# Side-chain substitutions in a nanobody against a bacterial HPF/RaiA family protein

## The target and its site

The target was an HPF/RaiA family ribosome-associated protein from Bacteroidota, possibly one domain of a longer chain. Proteins of this family bind ribosomes and are linked to their hibernation.

Target sequence: MKIQFNTDKTIIGDERHEDFFTSQIATELDRFQSHISRIEAHLSDENGKKKGIGDMRCLLEARIEGKQPIAVSFQANTMEQAVSGALEKLKASLNTIIGHMQNH

The binder was a nanobody, numbered sequentially along the chain shown rather than by an antibody scheme.

Starting binder sequence: QVQLVESGGGLVQAGGSLRLSCAASGYNIDDSLFGWFRQAPGKEREGVAAMFVSDGYALYADSVKGRFTISRDKGKNTVYLQMDSLKPEDTATYYCAAKDRKSGYAPYNHWGQGTQVTVSS

Predicted structure:
């Protein structure tokens, strides 16, 4: 499973935050690894350059072998909340899709 | 050979506190990213807290912010999770995990065995 993490030009992400979020995504999705070829993550600030206030958005797109890609997004006040919320939505979708495959 | 050994789990009433420890051996924690994860029955594993051990920069899941605190003692090669104001929803098996930040490997690749935390109402 390959993970690409991108930030909006208005977000000054340091290498530490990228390392943290990439590691979190990889770890929380690990049990789906055999079904996922690629995860693309995009973090953006919907209110421009205001930090700690306003709309952080995380978009996650998962490329699933033999299926249409899944994309989810979640908006929150912080980068951590946005990523965590998007991950919860993606895990829920993957459970439904992968659960149908595993129940055959 | 790296070992992470968790301790401090148990049964506690809602509103109570527990302190989890994760002792590392065969591994210098100074350059690592440590994480605490939890998994409740029937749910997916989720990240709870993480720390860049070198400078103590910590990150928390929204559900535990203000209640849980991750800390470290470099001299004891140990990472802790202080859990206060515990709720029944915090009931789970708690795992510590670590990775070398320089490895380039994305998942946490060292894991403890897990310790059970049960919060009764």
């Amino acid at each position: 499973m390959k993970i690409q993490f991108n930030t909006d030009k208005t977000i000054i992400g340091d290498e530490r935050h990228e390392d943290f979020f990439t590691s979190q995504i990889a770890t929380e999705l690990d049990r789906f690894q055999s079904h996922i070829s690629r995860i693309e993550a995009h973090l953006s600030d919907e209110n421009g350059k205001k930090k700690g206030i306003g709309d952080m958005r995380c978009l996650l797109e998962a490329r699933i072998e033999g299926k249409q890609p899944i994309a989810v997004s979640f908006q929150a006040n912080t980068m951590e909340q946005a990523v965590s919320g998007a991950l919860e939505k993606l895990k829920a979708s993957l459970n439904t899709i992968i659960g149908h495959m595993q129940n055959h | 050979q790296v070992q992470l050994v968790e301790s401090g789990g148990g049964l506690v009433q809602a509103g109570g506190s527990l302190r989890l420890s994760c002792a590392a051996s065969g591994y210098n924690i100074d350059d690592s990213l440590f994480g605490w994860f939890r998994q409740a029955p029937g749910k997916e594993r989720e990240g709870v807290a993480a720390m860049f051990v070198s400078d103590g920069y910590a990150l928390y899941a929204d559900s535990v912010k203000g209640r849980f605190t991750i800390s470290r003692d470099k001299g004891k090669n140990t990472v802790y999770l202080q859990m206060d104001s515990l709720k029944p929803e915090d009931t789970a098996t708690y795992y510590c995990a670590a990775k070398d930040r320089k490895s380039g490997y994305a998942p946490y690749n060292h894991w403890g065995q897990g310790t059970q935390v049960t919060v009764s109402s």

Every structure and binding effect described here was inferred by computation, not observed in an experiment.

The site considered was helical. One stretch ran from Glu15 to Phe32, and a second part contributed Glu80, Gln81, Glu88, Lys91 and Asn95. It mixed acidic residues (Glu15, Asp19, Glu28, Asp30) with basic ones (Arg16, Arg31), the aromatic Phe20 and Phe32, and small or polar residues such as Ser23, Gln24, Ala26 and Thr27. The starting binder had no placement on this surface that could be trusted, so its contacts could not be described. It served as the first incumbent, the design against which each candidate was compared.

## The third loop and its neighbour Phe52

The first candidate carried two mutations in the binder's third loop (CDR3), tyrosine in place of Lys99 and serine in place of Pro107. Together they were predicted to make binding weaker, and the incumbent was kept. Neither version had a reliable pose, so the contacts could not explain the result or divide it between the two positions.

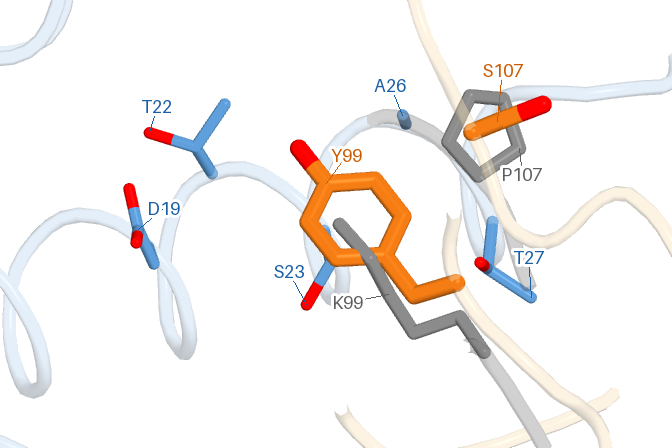
Tyrosine in place of Lys99 and serine in place of Pro107, with the old side chains in gray, the new ones in orange, and target residues Asp19, Thr22, Ser23, Ala26 and Thr27 in blue. These views use one predicted model apiece and draw its polar contacts as dashes; the description keeps to bonds found in a majority of the models.

The second candidate combined aspartate in place of Ser103 with glycine in place of Tyr105, both in CDR3. If this pair were engineered into the binder, the target was expected to find it an unchanged partner. The incumbent stayed. The pose was again too uncertain to show what either residue did, but giving up the large tyrosine ring alongside the serine change carried no predicted net cost.

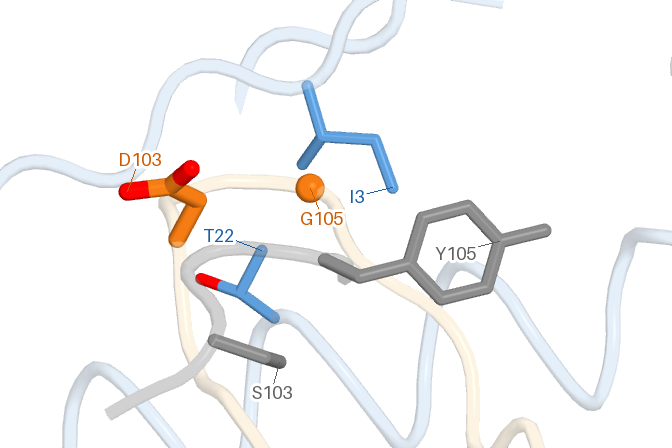
Glycine in place of Tyr105 and aspartate in place of Ser103, with the old binder laid onto the new pose and target residues Ile3 and Thr22 drawn.

The third candidate placed leucine in place of Lys99. Under this single mutation, the interface with the target was predicted to become weaker, and the incumbent remained. No dependable contacts were available before or after. Leucine, like the tyrosine tried earlier, lacks lysine's positive charge, and that loss may have mattered beside a target surface bearing several acids.

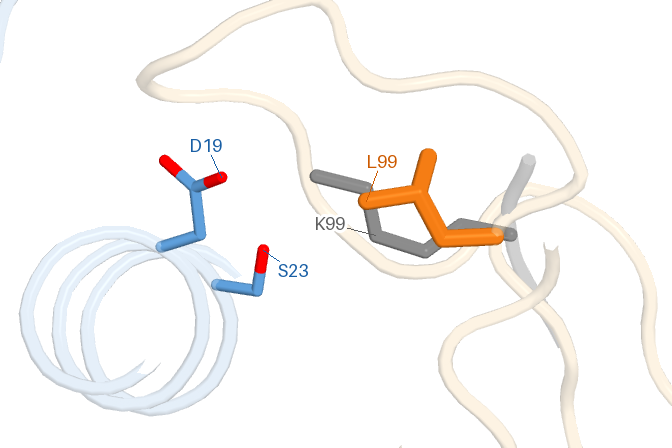
Leucine in place of Lys99, with target residues Asp19 and Ser23 drawn.

The fourth candidate paired histidine in place of Phe52, in the second loop (CDR2), with tryptophan in place of Tyr108 in CDR3. Once this variant was considered, binding was expected to decrease relative to the incumbent, which was retained. The unsettled pose gave no contact-based reason, and the two mutations could not be separated.

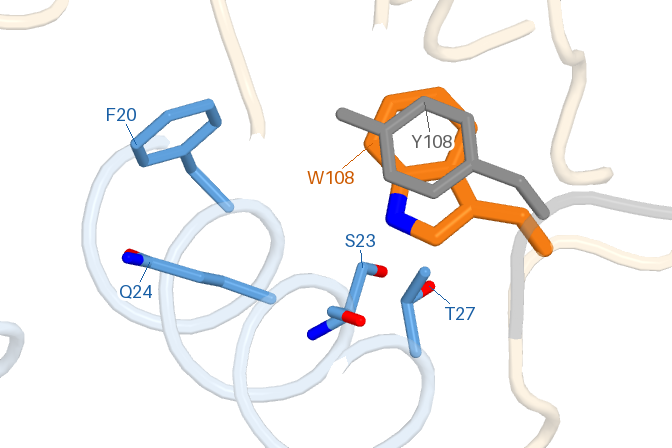
Tryptophan in place of Tyr108, with target residues Phe20, Ser23, Gln24 and Thr27 drawn.

The fifth candidate carried glutamate in place of Arg101 in CDR3. Bearing this substitution, the binder was predicted to bind the target less strongly, and the incumbent stayed. No contact of Arg101 could be read with confidence. Reversing its charge near an acid-rich surface was a plausible cause, though no more than that.

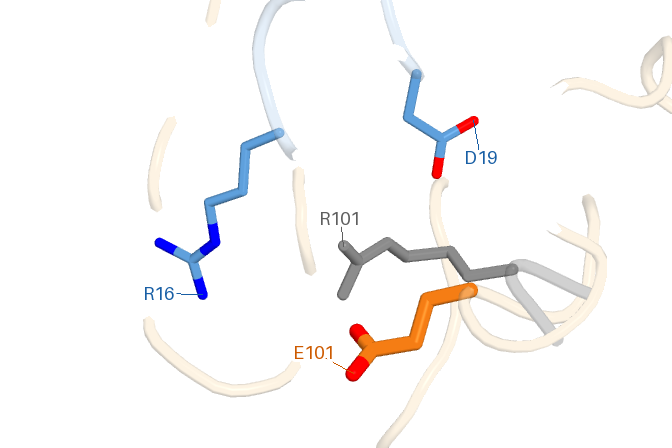
Glutamate in place of Arg101, with target residues Arg16 and Asp19 drawn.

The sixth candidate combined arginine in place of Gly104 with glycine in place of Tyr105. Together these mutations were predicted to make binding stronger, and the candidate became the incumbent. The interface could now be described. Arg104 packed against the target's Glu15 and Asp19 and formed a salt bridge with Glu18, while the backbone of Gly105 hydrogen-bonded to Asp19. A positive side chain suits this acidic patch, but the gain belonged to the pair, since neither mutation had been tested alone.

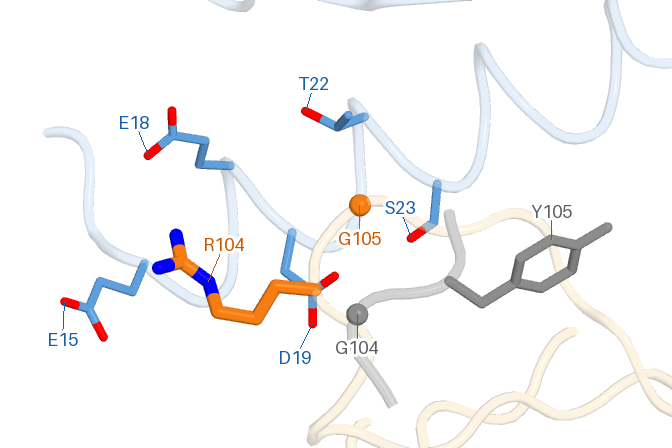
Glycine in place of Tyr105 and arginine in place of Gly104, with the old binder laid onto the new pose and target residues Glu15, Glu18, Asp19, Thr22 and Ser23 drawn.

## The second loop and the Phe20 contact

The seventh candidate placed phenylalanine in place of Asp55 in CDR2 and glycine in place of Pro107 in CDR3. If both were engineered into the binder, the target was expected to find it a far looser partner, so the incumbent was kept. In that incumbent, Asp55 formed a salt bridge with the target's Arg16, and Pro107 packed against Ala26. Neither contact could be relied on afterwards. Phenylalanine cannot replace aspartate's charge, which probably contributed, but the share due to Pro107 was unresolved.

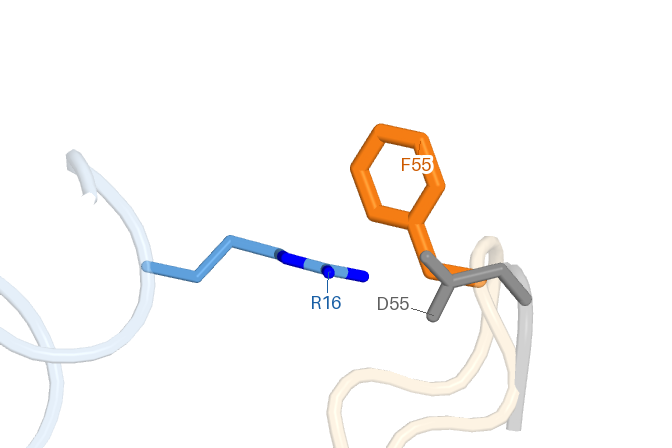
Phenylalanine in place of Asp55, with the variant laid onto the earlier design's pose and target residue Arg16 drawn.

The eighth candidate carried phenylalanine in place of Leu59 in CDR2. Under this mutation, the interface with the target was predicted to become stronger, and the candidate was carried forward as the incumbent. Leu59 had packed against the target's Phe20 and Glu80; Phe59 kept both contacts and added His17. Phe52 also came to pack on Asp19, whereas Tyr57 lost a hydrogen bond to His17. The larger aromatic side chain probably offered more surface to Phe20 and its neighbours.

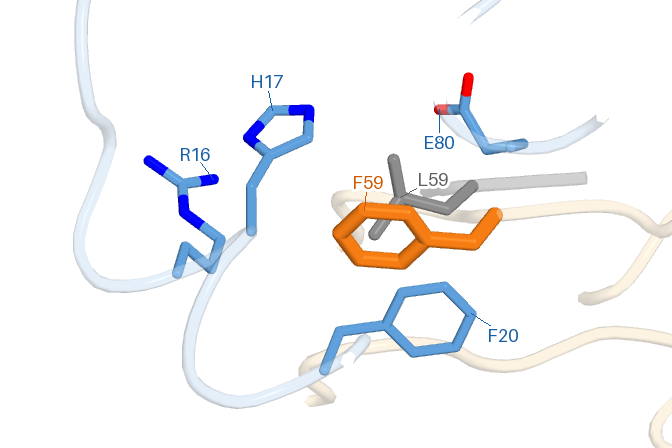
Phenylalanine in place of Leu59, with target residues Arg16, His17, Phe20 and Glu80 drawn.

The ninth candidate combined histidine in place of Leu33, in the first loop (CDR1), with threonine in place of Ala106 in CDR3. Once this variant was considered, binding was expected to decrease greatly relative to the incumbent, which stayed in place. Leu33 had packed against the target's Phe20; His33 instead hydrogen-bonded to Asp19. Position 106 kept its backbone hydrogen bond to Ser23. Losing a nonpolar partner for Phe20 was a likely factor, though the threonine could not be cleared of blame.

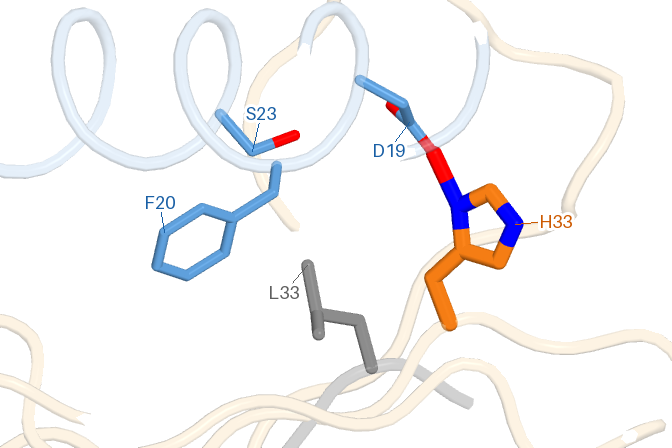
Histidine in place of Leu33, with target residues Asp19, Phe20 and Ser23 drawn.

## Asp19 and the residues around it

The tenth candidate carried histidine in place of Ser103 in CDR3. Bearing this substitution, the binder was predicted to bind the target with unchanged strength, and the incumbent was retained. Both the serine and the histidine made only marginal contact with the target's Asp19, which fits a position of little consequence.

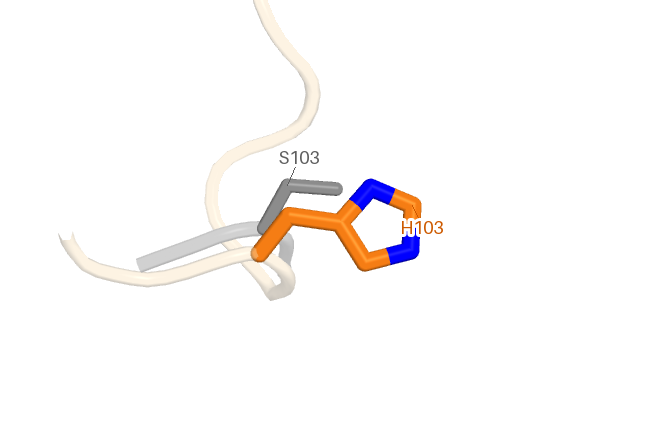
Histidine in place of Ser103, with no target residue close enough to be drawn.

The eleventh candidate brought together four mutations: tyrosine in place of Phe52, arginine in place of Lys99, aspartate in place of Ser103 and isoleucine in place of Pro107. As a set they were predicted to make binding stronger, and the candidate became the incumbent. Phe52 had packed on the target's Arg16 and Asp19. Tyr52 still packed on Arg16 and added hydrogen bonds to Asp19 and to the backbone of Arg16 and Phe20. Arg99 preserved lysine's salt bridge with Asp19 and hydrogen bond to Ser23, but not its packing on Ser23. Asp103 stayed at the margin of Asp19. Position 107 exchanged packing on Ala26 for packing on Thr27 and Asp30, and the unchanged Tyr108 gained a hydrogen bond to Gln24. Tyrosine's added polar group may have helped, but no single mutation could be credited.

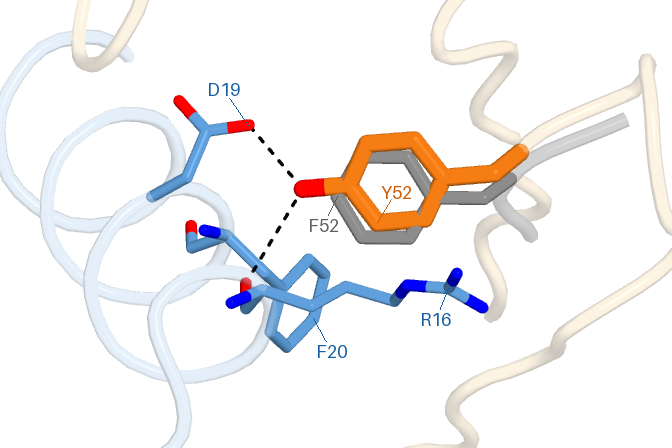
Tyrosine in place of Phe52, with target residues Arg16, Asp19 and Phe20 drawn.

The twelfth candidate carried phenylalanine in place of Tyr57 in CDR2. If this mutation were engineered into the binder, the target was expected to find it an unchanged partner, and the incumbent stayed. Tyr57 had packed on the target's Arg16 and His17, while Phe57 kept only the Arg16 contact. The retained aromatic ring apparently sufficed without tyrosine's hydroxyl.

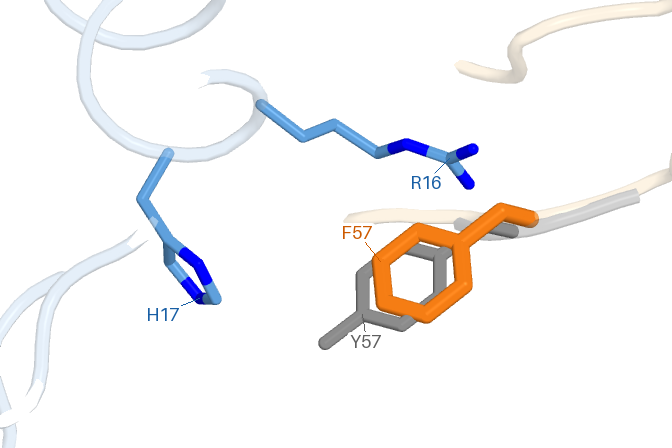
Phenylalanine in place of Tyr57, with target residues Arg16 and His17 drawn.

The thirteenth candidate paired histidine in place of Tyr52 with glycine in place of Tyr108. Under these mutations, the interface with the target was predicted to become far weaker, and the incumbent was kept. Tyr52 had supplied the contacts with Arg16, Asp19 and Phe20 just described. Tyr108 had packed on Ser23, Gln24 and Thr27, with hydrogen bonds to Gln24 and, from its backbone, to Thr27. No reliable contact survived at either position. Removing two tyrosines cost both aromatic and polar surface, in proportions that could not be told apart.

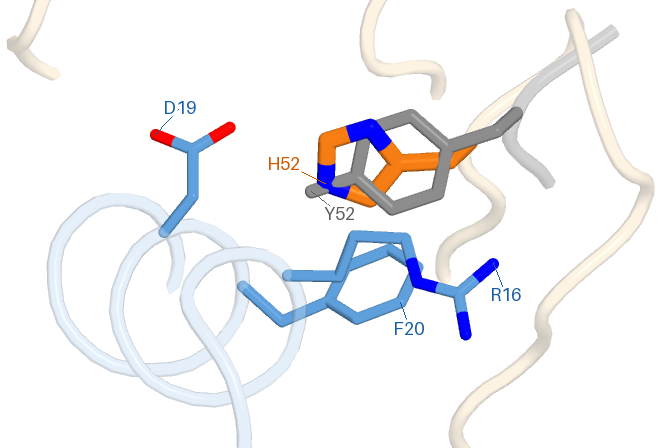
Histidine in place of Tyr52, with target residues Arg16, Asp19 and Phe20 drawn.

## The third loop from Arg99 to Gly105

The fourteenth candidate carried serine in place of Gly105. Once this variant was considered, binding was expected to decrease greatly relative to the incumbent, which remained. The backbone hydrogen bond from Gly105 to the target's Asp19 could no longer be placed with confidence. Even serine's small side chain may have been too much here.

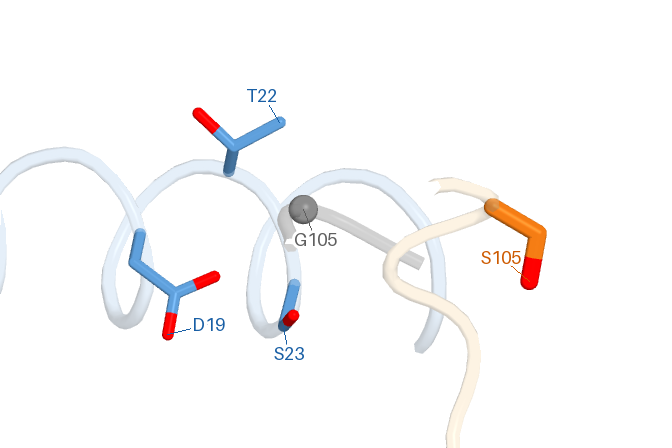
Serine in place of Gly105, with the variant laid onto the earlier design's pose and target residues Asp19, Thr22 and Ser23 drawn.

The fifteenth candidate carried aspartate in place of Arg99. Bearing this substitution, the binder was predicted to bind the target far less strongly, and the incumbent stayed. Arg99 had formed a salt bridge with the target's Asp19 and a hydrogen bond to Ser23, and neither was dependable afterwards. Aspartate would set a negative charge against Asp19, a likely source of repulsion.

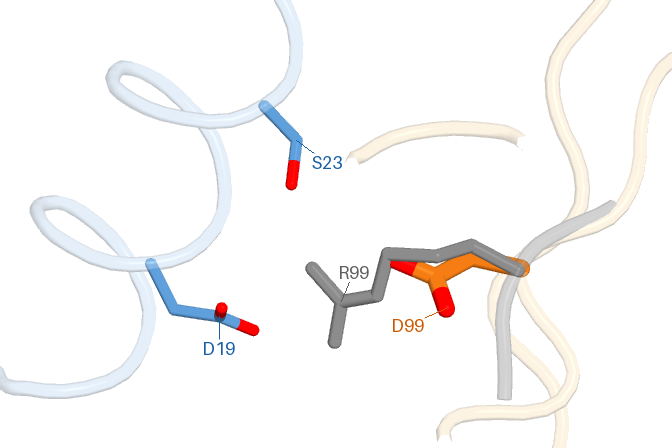
Aspartate in place of Arg99, with the variant laid onto the earlier design's pose and target residues Asp19 and Ser23 drawn.

The sixteenth candidate combined histidine in place of Arg104 with threonine in place of Gly105. Together they were predicted to make binding far weaker, and the incumbent was retained. Arg104 had hydrogen-bonded to the backbone of the target's Glu15 and packed on Asp19, while Gly105 had held Asp19 through its backbone. Neither replacement kept a lasting contact. Ala106 gained packing on Thr22, but Ile107 lost Thr27 and Asp30, and Tyr108 lost its hydrogen bond to Gln24. Because serine at position 105 had already been costly, the threonine was a probable contributor; the effect of histidine alone remained unknown.

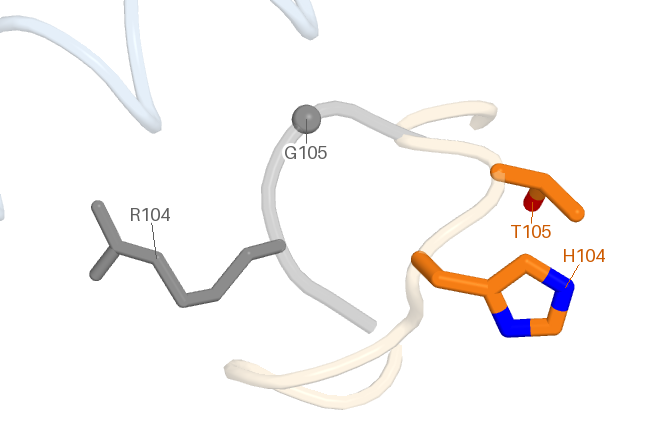
Threonine in place of Gly105 and histidine in place of Arg104, with the old binder laid onto the new pose and no target residue close enough to be drawn.

## The best design and what this target wants from a binder

The eleventh candidate was the best overall, and its predicted binding was far stronger than that of the starting design. Its modelled interface deserved only moderate confidence.

Final binder sequence: QVQLVESGGGLVQAGGSLRLSCAASGYNIDDSLFGWFRQAPGKEREGVAAMYVSDGYAFYADSVKGRFTISRDKGKNTVYLQMDSLKPEDTATYYCAARDRKDRGAIYNHWGQGTQVTVSS

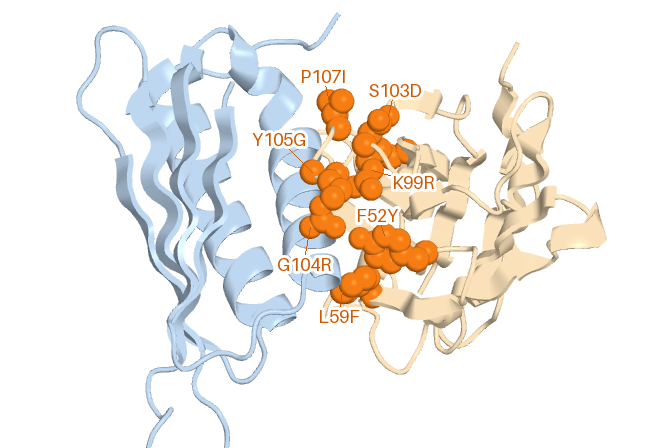
The whole final complex, with the target in pale blue, the binder in pale orange, and the side chains that differ from the start as orange spheres.

The predictions favored positive charge opposite the target's Asp19. At position 99, lysine and arginine both made the salt bridge, whereas aspartate was predicted to be far worse; tyrosine and leucine also fared worse, the former alongside another mutation. Arginine at 104 suited the same acidic patch, though it was never isolated. Glycine was favored at 105, where serine alone was costly.

Around Phe20, the predictions favored nonpolar and aromatic side chains: phenylalanine over leucine at 59 and, less certainly, leucine over histidine at 33. Tyrosine at 52 joined aromatic packing to hydrogen bonding, and histidine there appeared only in losing pairs. Position 57 tolerated either tyrosine or phenylalanine. Aspartate at 55 matched the positive Arg16, and tyrosine at 108 served Ser23, Gln24 and Thr27, although both were replaced only in combination with other mutations. Isoleucine at 107 was compatible with the best design, but its own value was unproven. Position 103 seemed to matter little.

The framework also contributed to the modelled interface. Glu44 formed a salt bridge with the target's Arg31, Arg45 hydrogen-bonded to the backbone of Thr27, and Asp62 hydrogen-bonded to Gln81. These residues were never varied, so their importance was untested. Glu46 lay close to the like-charged Glu88, a possible weak point.

The predictions therefore advised against negative charge at 99, side chains on the glycine at 105, and the loss of aromatic or nonpolar surface facing Phe20.